User: The target is RcdA, the regulator of CtrA degradation from Alphaproteobacteria: MITSADTFENGDEKIAAFASSDVFEKLFAVGMDLVEETATYLDGEGRQESKRLEKTTALVYASESMRLTTRLMQTASWLLVQRAVKEGEMSASDARDPKYRMGAKAICAASGNAMSDLPPKLAELLERSQNLYSRIDRLDSAMFTGDNAPATNPVNDHMQRLQAAFGNAFGE

The starting design is an 82-residue minibinder: DDDEIEDIIDEFKKEIEDSGNDELREFIKENSSAIQKLIDIFKKRRDSDDDDEDERYMRILIRLLNAFQPDVNEFIKLIKKK

Computed backbone of the complex, before any changes:
Amino acid sequence: MITSADTFENGDEKIAAFASSDVFEKLFAVGMDLVEETATYLDGEGRQESKRLEKTTALVYASESMRLTTRLMQTASWLLVQRAVKEGEMSASDARDPKYRMGAKAICAASGNAMSDLPPKLAELLERSQNLYSRIDRLDSAMFTGDNAPATNPVNDHMQRLQAAFGNAFGE
Amino acid sequence: DDDEIEDIIDEFKKEIEDSGNDELREFIKENSSAIQKLIDIFKKRRDSDDDDEDERYMRILIRLLNAFQPDVNEFIKLIKKK
């Protein structure tokens, strides 16, 4: 049985409906507020706290600050694409372009770094950014990649990269 | 505005060349990709006279990158002292 949710056009309707939803509106506000809160922390209290850290912990602080910033840049990019769809400035079809998928999954994943020595506010922001990134990554997969078959198929990953490469080369 | 973001990224790329660190290299690559997507979106909307909110969100993202840049510099400094 093939439901209307399984067709390409039903996927576009799902994307457009999500972009106009209250769920997205709240997610957008949470995400952009987190970006602003993080900028304020890194440039304010975080700057002073990092100066008091021992060298090894300061290295972890800087590495986790990079992870936090990467999560937030990926999140903000995704949110703003969906906002463009909501406002009619980007089509749901354009938003399917592989370049708009959530990226940097390896660097954005939870690290093995010891968090107990980090300033409490940084640790809080790291946890919140991880939760938000993971939620958006799941939404992106559900809305844009269809079946969510286990991502353990390297052949499928290579086919996606190959299609993008050939599409760019011949679409010029 | 777009030029400011590109200048920030160009400075990060120069620092990554000096560091040789694979994690930092991946960070810059992935953030550059996200930033380019943002620039493309905002260029499409720039001729709309009504989007003060787009400018606000761009400024928030620029603020994040500027607030973060000293942490990149400190990371590079610390890994060179190994």
């Amino acid at each position: 049985m093939i439901t209307s949710a399984d067709t390409f056009e039903n996927g576009d309707e799902k994307i457009a409906a999500f972009a106009s939803s209250d769920v997205f509106e709240k997610l957008f506000a949470v995400g952009m507020d987190l970006v602003e809160e993080t900028a304020t922390y890194l440039d304010g209290e975080g700057r002073q706290e990092s100066k008091r850290l021992e060298k090894t912990t300061a290295l972890v602080y800087a590495s986790e600050s990079m992870r936090l910033t990467t999560r937030l840049m990926q999140t903000a990019s995704w949110l703003l694409v969906q906002r463009a769809v909501k406002e009619g400035e980007m089509s749901a079809s354009d938003a399917r372009d592989p370049k708009y998928r959530m990226g940097a999954k390896a660097i954005c994943a939870a690290s093995g770094n010891a968090m107990s020595d980090l300033p409490p506010k940084l640790a809080e922001l790291l946890e919140r950014s991880q939760n938000l990134y993971s939620r958006i990554d799941r939404l992106d997969s559900a809305m844009f990649t269809g079946d969510n078959a286990p991502a353990t198929n390297p052949v499928n990953d290579h086919m996606q990269r190959l299609q993008a490469a050939f599409g760019n080369a011949f679409g010029e | 505005d777009d030029d400011e973001i590109e200048d920030i990224i160009d400075e990060f790329k120069k620092e990554i060349e000096d560091s040789g660190n694979d994690e930092l290299r991946e960070f810059i690559k992935e953030n550059s990709s996200a930033i380019q997507k943002l620039i493309d979106i905002f260029k499409k909307r720039r001729d709309s006279d009504d989007d003060d909110e787009d400018e606000r969100y761009m400024r928030i993202l620029i603020r994040l990158l500027n607030a973060f840049q000293p942490d990149v510099n400190e990371f590079i400094k610390l890994i060179k002292k190994k």

Where does it sit?

Expert: Two binder helices lie across a largely helical face of RcdA. The target offers a hydrophobic stretch including Met66, Met73 and Leu80, bordered by charged residues such as Arg47, Arg83, Glu87 and Glu89. All structures here are computer models, and the binding effects are predicted from them, not measured.

User: What if binder Ala34, which touches target Met73, goes to Asn, and Glu53, paired with target Arg83, to Asp?

Expert: The swaps are predicted to be tolerated, without gain, so the start remains the current lead. Asp53 keeps the salt bridge, while Asn34 trades Met73 for target Gln74 and Ser77, apparently an even exchange.

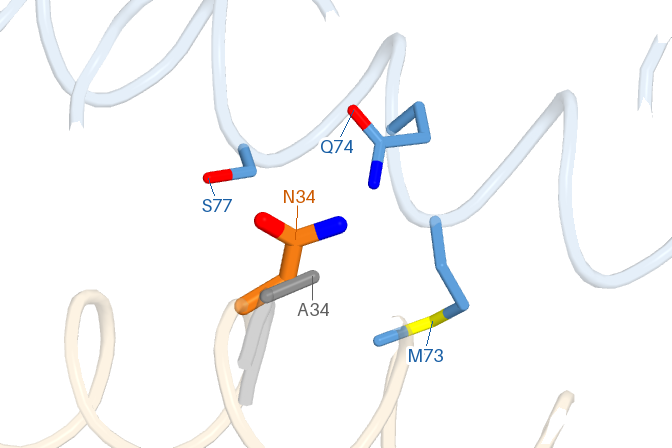
Ala34 to Asn, with the old side chain gray, the new one orange, and target Met73, Gln74 and Ser77 blue. Throughout, dashed lines are the polar contacts of just the one model drawn; the text goes by what most predictions agree on, which may be fewer bonds.

User: How about Phe27 to Asn, Arg45 to Ala, Arg63 to Thr and Ile79 to Lys? On the target, Phe27 contacts Met66 and Thr69, Arg45 pairs with Glu87 and Glu89, Arg63 hydrogen-bonds to Thr40, and Ile79 grazes Leu59.

Expert: This round comes out behind in the prediction. Asn27 gains a hydrogen bond to target Thr70, but Ala45 gives up both salt bridges, a plausible cost that four simultaneous swaps cannot establish.

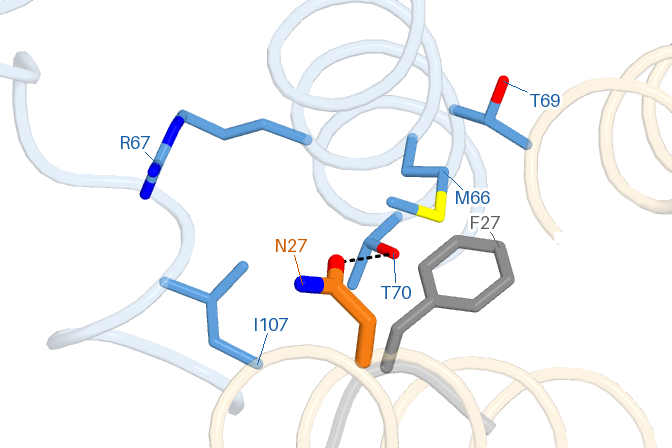
Phe27 to Asn, beside target Met66, Thr69, Thr70 and Ile107.

User: And Phe27 to Asn with just Pro70 to Tyr? The proline rests against target Arg47.

Expert: That pair is predicted to be advantageous, and both swaps enter the current lead. Asn27 bonds to target Thr70 and touches Met66 and Ile107, while Tyr70 lies against Arg47. An amide suits a threonine hydroxyl and an aromatic ring suits arginine, so either could be responsible.

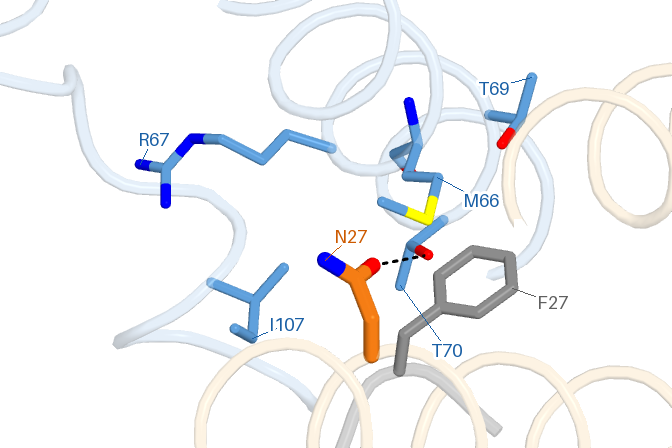
Phe27 to Asn, with target Met66, Arg67, Thr70 and Ile107.

User: What about Phe42 to Glu and Leu64 to Lys? Phe42 skims target Leu80, and Leu64 sits against target Ala39, Thr69 and Met73.

Expert: By the model, this design is far less likely to bind, and it cannot be placed reliably on the target. There are no new contacts to read, but charges are probably costly in such nonpolar surroundings.

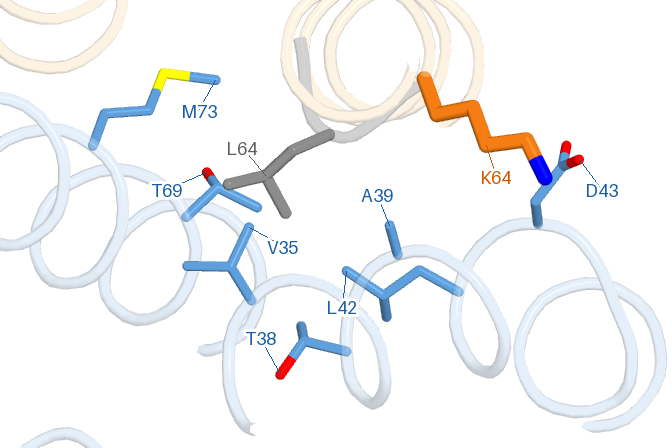
Leu64 to Lys, with target Ala39, Thr69 and Met73.

User: Suppose Arg63 goes to Thr and Asp71 to Trp. Arg63 now engages target Thr40 and Asp43, and Asp71 hydrogen-bonds to target Ser65.

Expert: The prediction is about level, so neither is kept. Trp71 bonds to the backbone of target Leu42 and nestles among Gly46, Arg47, Tyr61 and their neighbors. Thr63 loses a hydrogen bond and a salt bridge, which might offset that packing.

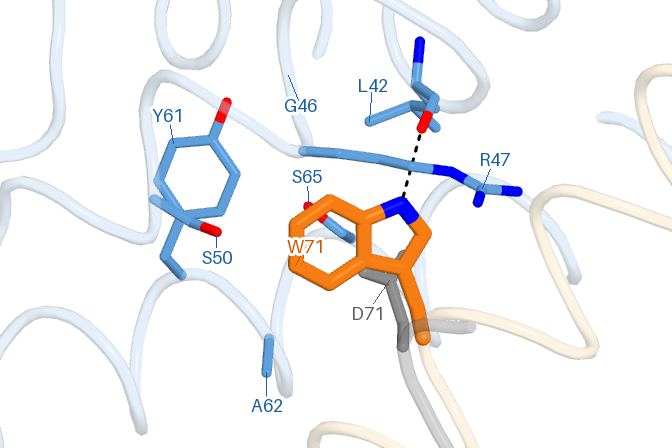
Asp71 to Trp, among target Leu42, Gly46, Arg47, Tyr61 and Ser65.

User: What of Asn31 to Gly, Ser33 to Glu, Tyr57 to Ile and again Arg63 to Thr? On the target, Asn31 meets Thr70 and Met73, Tyr57 meets Phe28, Met32 and Arg83, and Ser33 has no regular partner.

Expert: These are predicted to be tolerated, leaving the current lead unchanged. The hydrogen bonds to target Thr70 disappear, while Ile57 touches target Met32 and Leu80. Hydrophobic packing may compensate, or those bonds may be dispensable.

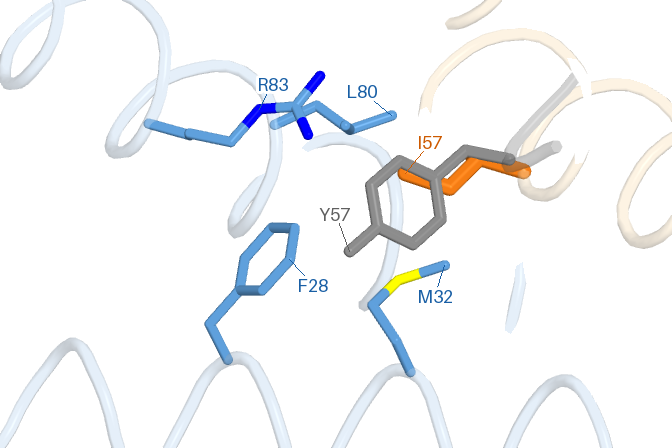
Tyr57 to Ile, near target Phe28, Met32, Leu80 and Arg83.

User: Consider Asn27 to Asp, Phe42 to Leu, Phe75 to Met and Leu78 to Phe. On the target, Asn27 bonds to Thr70, Phe42 grazes Leu80, Phe75 covers Leu59, Ala62, Ser63 and Met66, and Leu78 touches Ala58 and Leu59.

Expert: The set is predicted to be damaging. Asp27 keeps its contacts, but Leu42 has none, Met75 retains only Ala62, and Phe78 only Leu59. Losing the broad ring at binder position 75 is one likely cost.

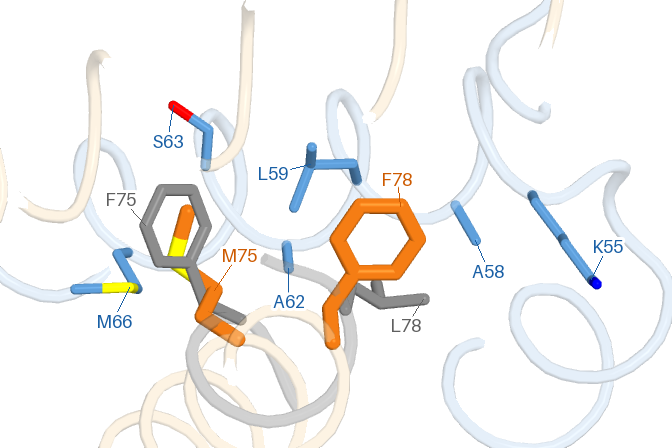
Phe75 to Met and Leu78 to Phe, with target Ala58, Leu59, Ala62 and Met66.

User: How do Lys37 to Ile, Ser48 to Arg, Asp71 to Trp and Lys82 to Leu fare? Lys37 contacts target Ser77 and Lys99 through Arg101, Asp71 bonds to target Ser65, and the other two lack steady partners.

Expert: They come out ahead in the prediction, and all four join the current lead. On the target, Ile37 touches Tyr100, Arg48 pairs with Glu87 and Glu89, Trp71 settles between Leu42 and Tyr61, and Leu82 reaches Leu59. Added packing and matched charges probably combine, since Trp71 brings no net gain alongside Thr63.

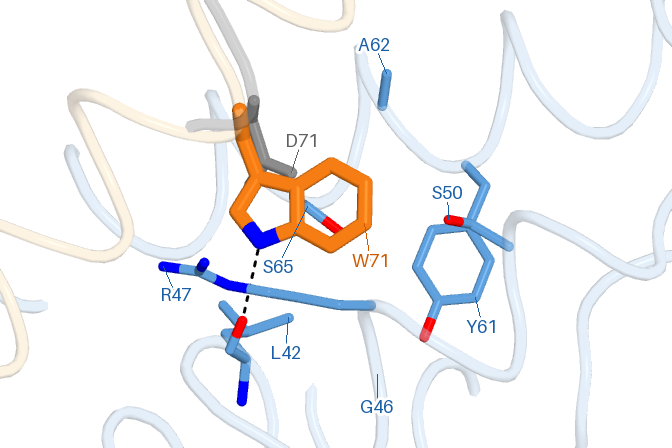
Asp71 to Trp, with target Leu42, Ser50, Tyr61 and Ala62.

User: What about Asp40 to Glu and Ile41 to Ala? Asp40 has no stable contact, while Ile41 leans on target Leu80 and Val81.

Expert: Binding becomes less likely, by the model. Glu40 only brushes target Lys99 and Tyr100, and Ala41 loses touch with the target, presumably too short to cover that hydrophobic patch.

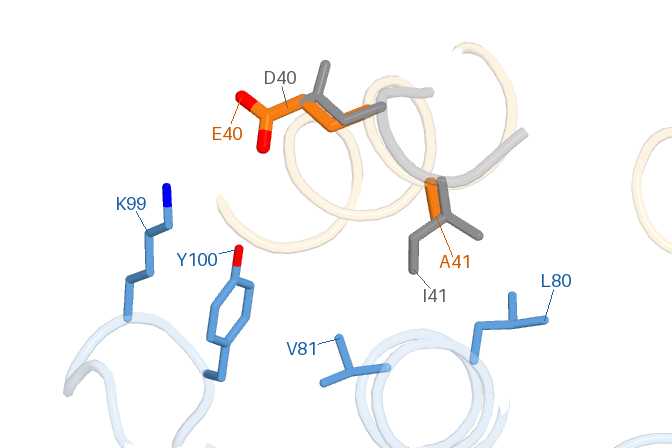
Ile41 to Ala and Asp40 to Glu, near target Leu80, Val81, Lys99 and Tyr100.

User: And Asp10 to Glu with Leu24 to Ala? Only Leu24 contacts the target, at Met66.

Expert: The predicted effect is neutral, and the current lead stands. Glu10 finds no partner and Ala24 scarcely reaches Met66. Other binder residues also cover that methionine, which may make the leucine expendable.

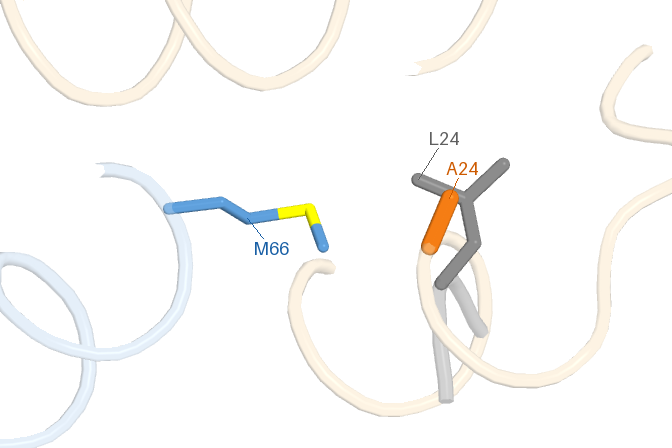
Leu24 to Ala, beside target Met66.

User: What happens with Tyr57 to Asn and Phe68 to His? Tyr57 lies on target Phe28, Met32 and Arg83, and Phe68 on target Met66 and Thr69.

Expert: The pair falls behind in the prediction. Asn57 keeps only Met32, while His68 bonds to Thr69 and exchanges Met66 for target Met73. A hydrogen bond seemingly cannot repay the lost nonpolar surface, though neither swap is isolated.

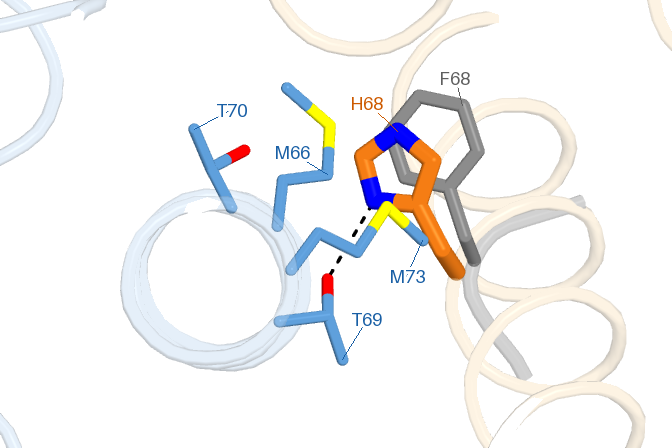
Phe68 to His, with target Met66, Thr69 and Met73.

User: How about Asn27 to Glu and Ile60 to Leu? Asn27 meets target Met66, Thr70 and Ile107, and Ile60 meets target Val35 and Glu36.

Expert: This round is predicted to be damaging. Both new residues keep the same partners, so their contacts do not explain it. Both rounds with an acid at binder position 27 lose ground, though each includes other swaps.

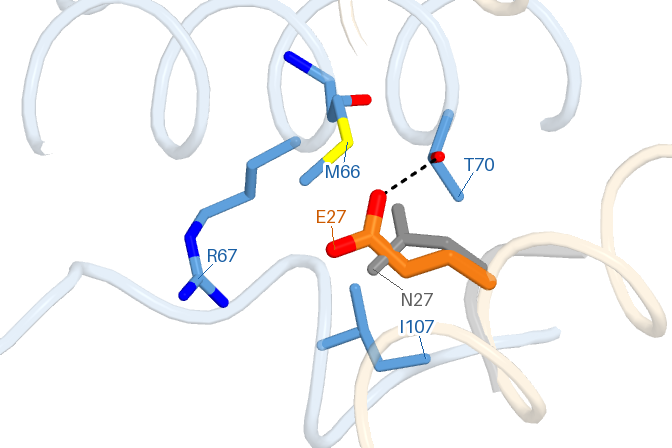
Asn27 to Glu, near target Met66, Thr70 and Ile107.

User: Take Ala34 to Glu, Asp54 to Asn, Leu61 to Val and Ala67 to Thr. On the target, Ala34 touches Met73 and Gln74, Asp54 pairs with Arg83, Leu61 lightly brushes the area around Ala76, and Ala67 touches Leu42. What follows?

Expert: The design is less likely to bind, by the model. Glu34 adds hydrogen bonds to target Gln74 and Ser77, Val61 remains marginal and Thr67 keeps Leu42. Asn54 forfeits the salt bridge, which may outweigh the new bonds.

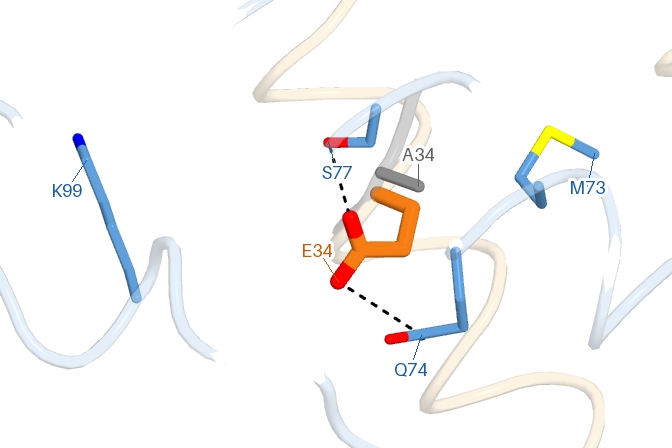
Ala34 to Glu, beside target Met73, Gln74 and Ser77.

User: What of Phe42 to Tyr, Arg45 to Ala, Leu65 to Tyr and Phe68 to Ser? On the target, Phe42 now rests on Leu80, Arg45 pairs with Glu87 and Glu89, Leu65 grazes Met73, and Phe68 covers Met66 and Thr69.

Expert: The prediction puts this behind the current lead. Tyr65 presses against Met73 and Ser68 bonds to Thr69, but Tyr42 leaves Leu80, Ala45 loses its salt bridges and Ser68 misses Met66. Any of these losses could matter.

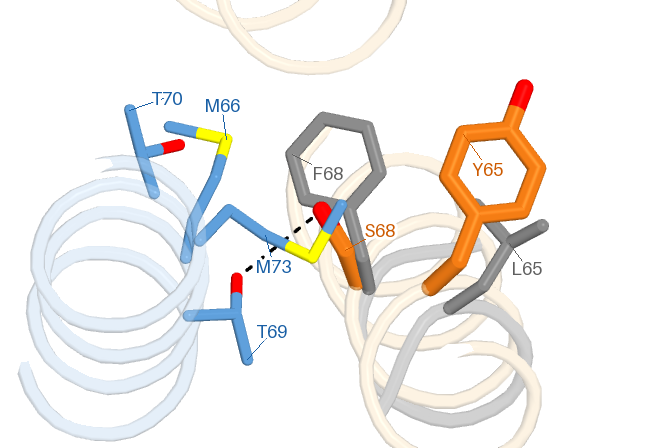
Phe68 to Ser and Leu65 to Tyr, with target Met66, Thr69 and Met73.

User: And Glu26 to Gln with Phe42 to Tyr? The old residues touch target Ile107 and Leu80, respectively.

Expert: These conservative swaps are predicted to be severely damaging. Gln26 hardly reaches Ile107, Tyr42 has no steady target contact, and binder Arg48 loses target Glu87. The added hydroxyl may fit poorly and shift the helix, but the contacts do not readily explain so large a drop.

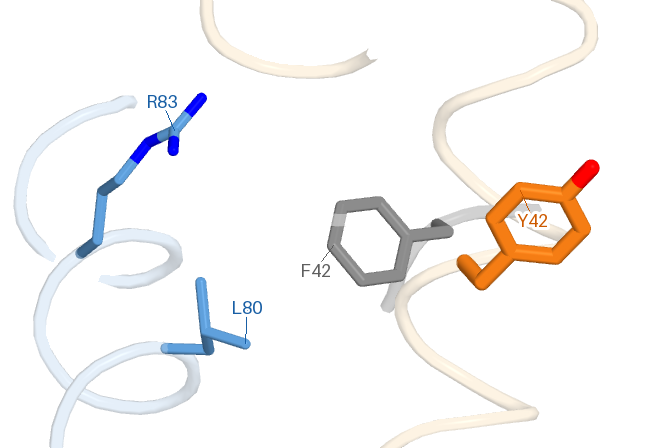
Phe42 to Tyr, near target Leu80 and Arg83.

User: Which design is best overall?

Expert: The one carrying Phe27 to Asn, Lys37 to Ile, Ser48 to Arg, Pro70 to Tyr, Asp71 to Trp and Lys82 to Leu. It comes out far ahead of the start in the prediction, with a confidently modelled interface.

Its sequence is: DDDEIEDIIDEFKKEIEDSGNDELRENIKENSSAIQILIDIFKKRRDRDDDDEDERYMRILIRLLNAFQYWVNEFIKLIKKL

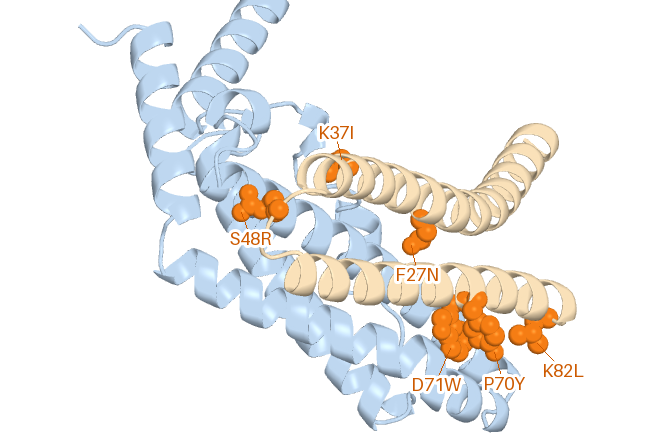
The final complex, with the target pale blue, the binder pale orange and side chains that differ from the start as orange spheres.

User: What does this target want from a binder?

Expert: The predictions favor broad hydrophobic coverage: binder Ile41 and Phe42 at target Leu80, Leu64 at Met73, Phe68 and Phe75 around Met66, and Trp71 between Leu42 and Tyr61. At the rim they favor matched charges, with binder Arg45 and Arg48 facing target Glu87 and Glu89, and Asp54 facing Arg83. A neutral Asn27, an aromatic Tyr70 and nonpolar Ile37 and Leu82 accompany the binder's gains, while its positions 24, 31 and 63 appear forgiving.

They disfavor putting charge in the hydrophobic center, shrinking binder Ile41, replacing Phe42, making position 68 polar or 27 acidic, and removing the salt bridges at 45 and 54. Because every round combines swaps, these preferences for individual positions remain inferences.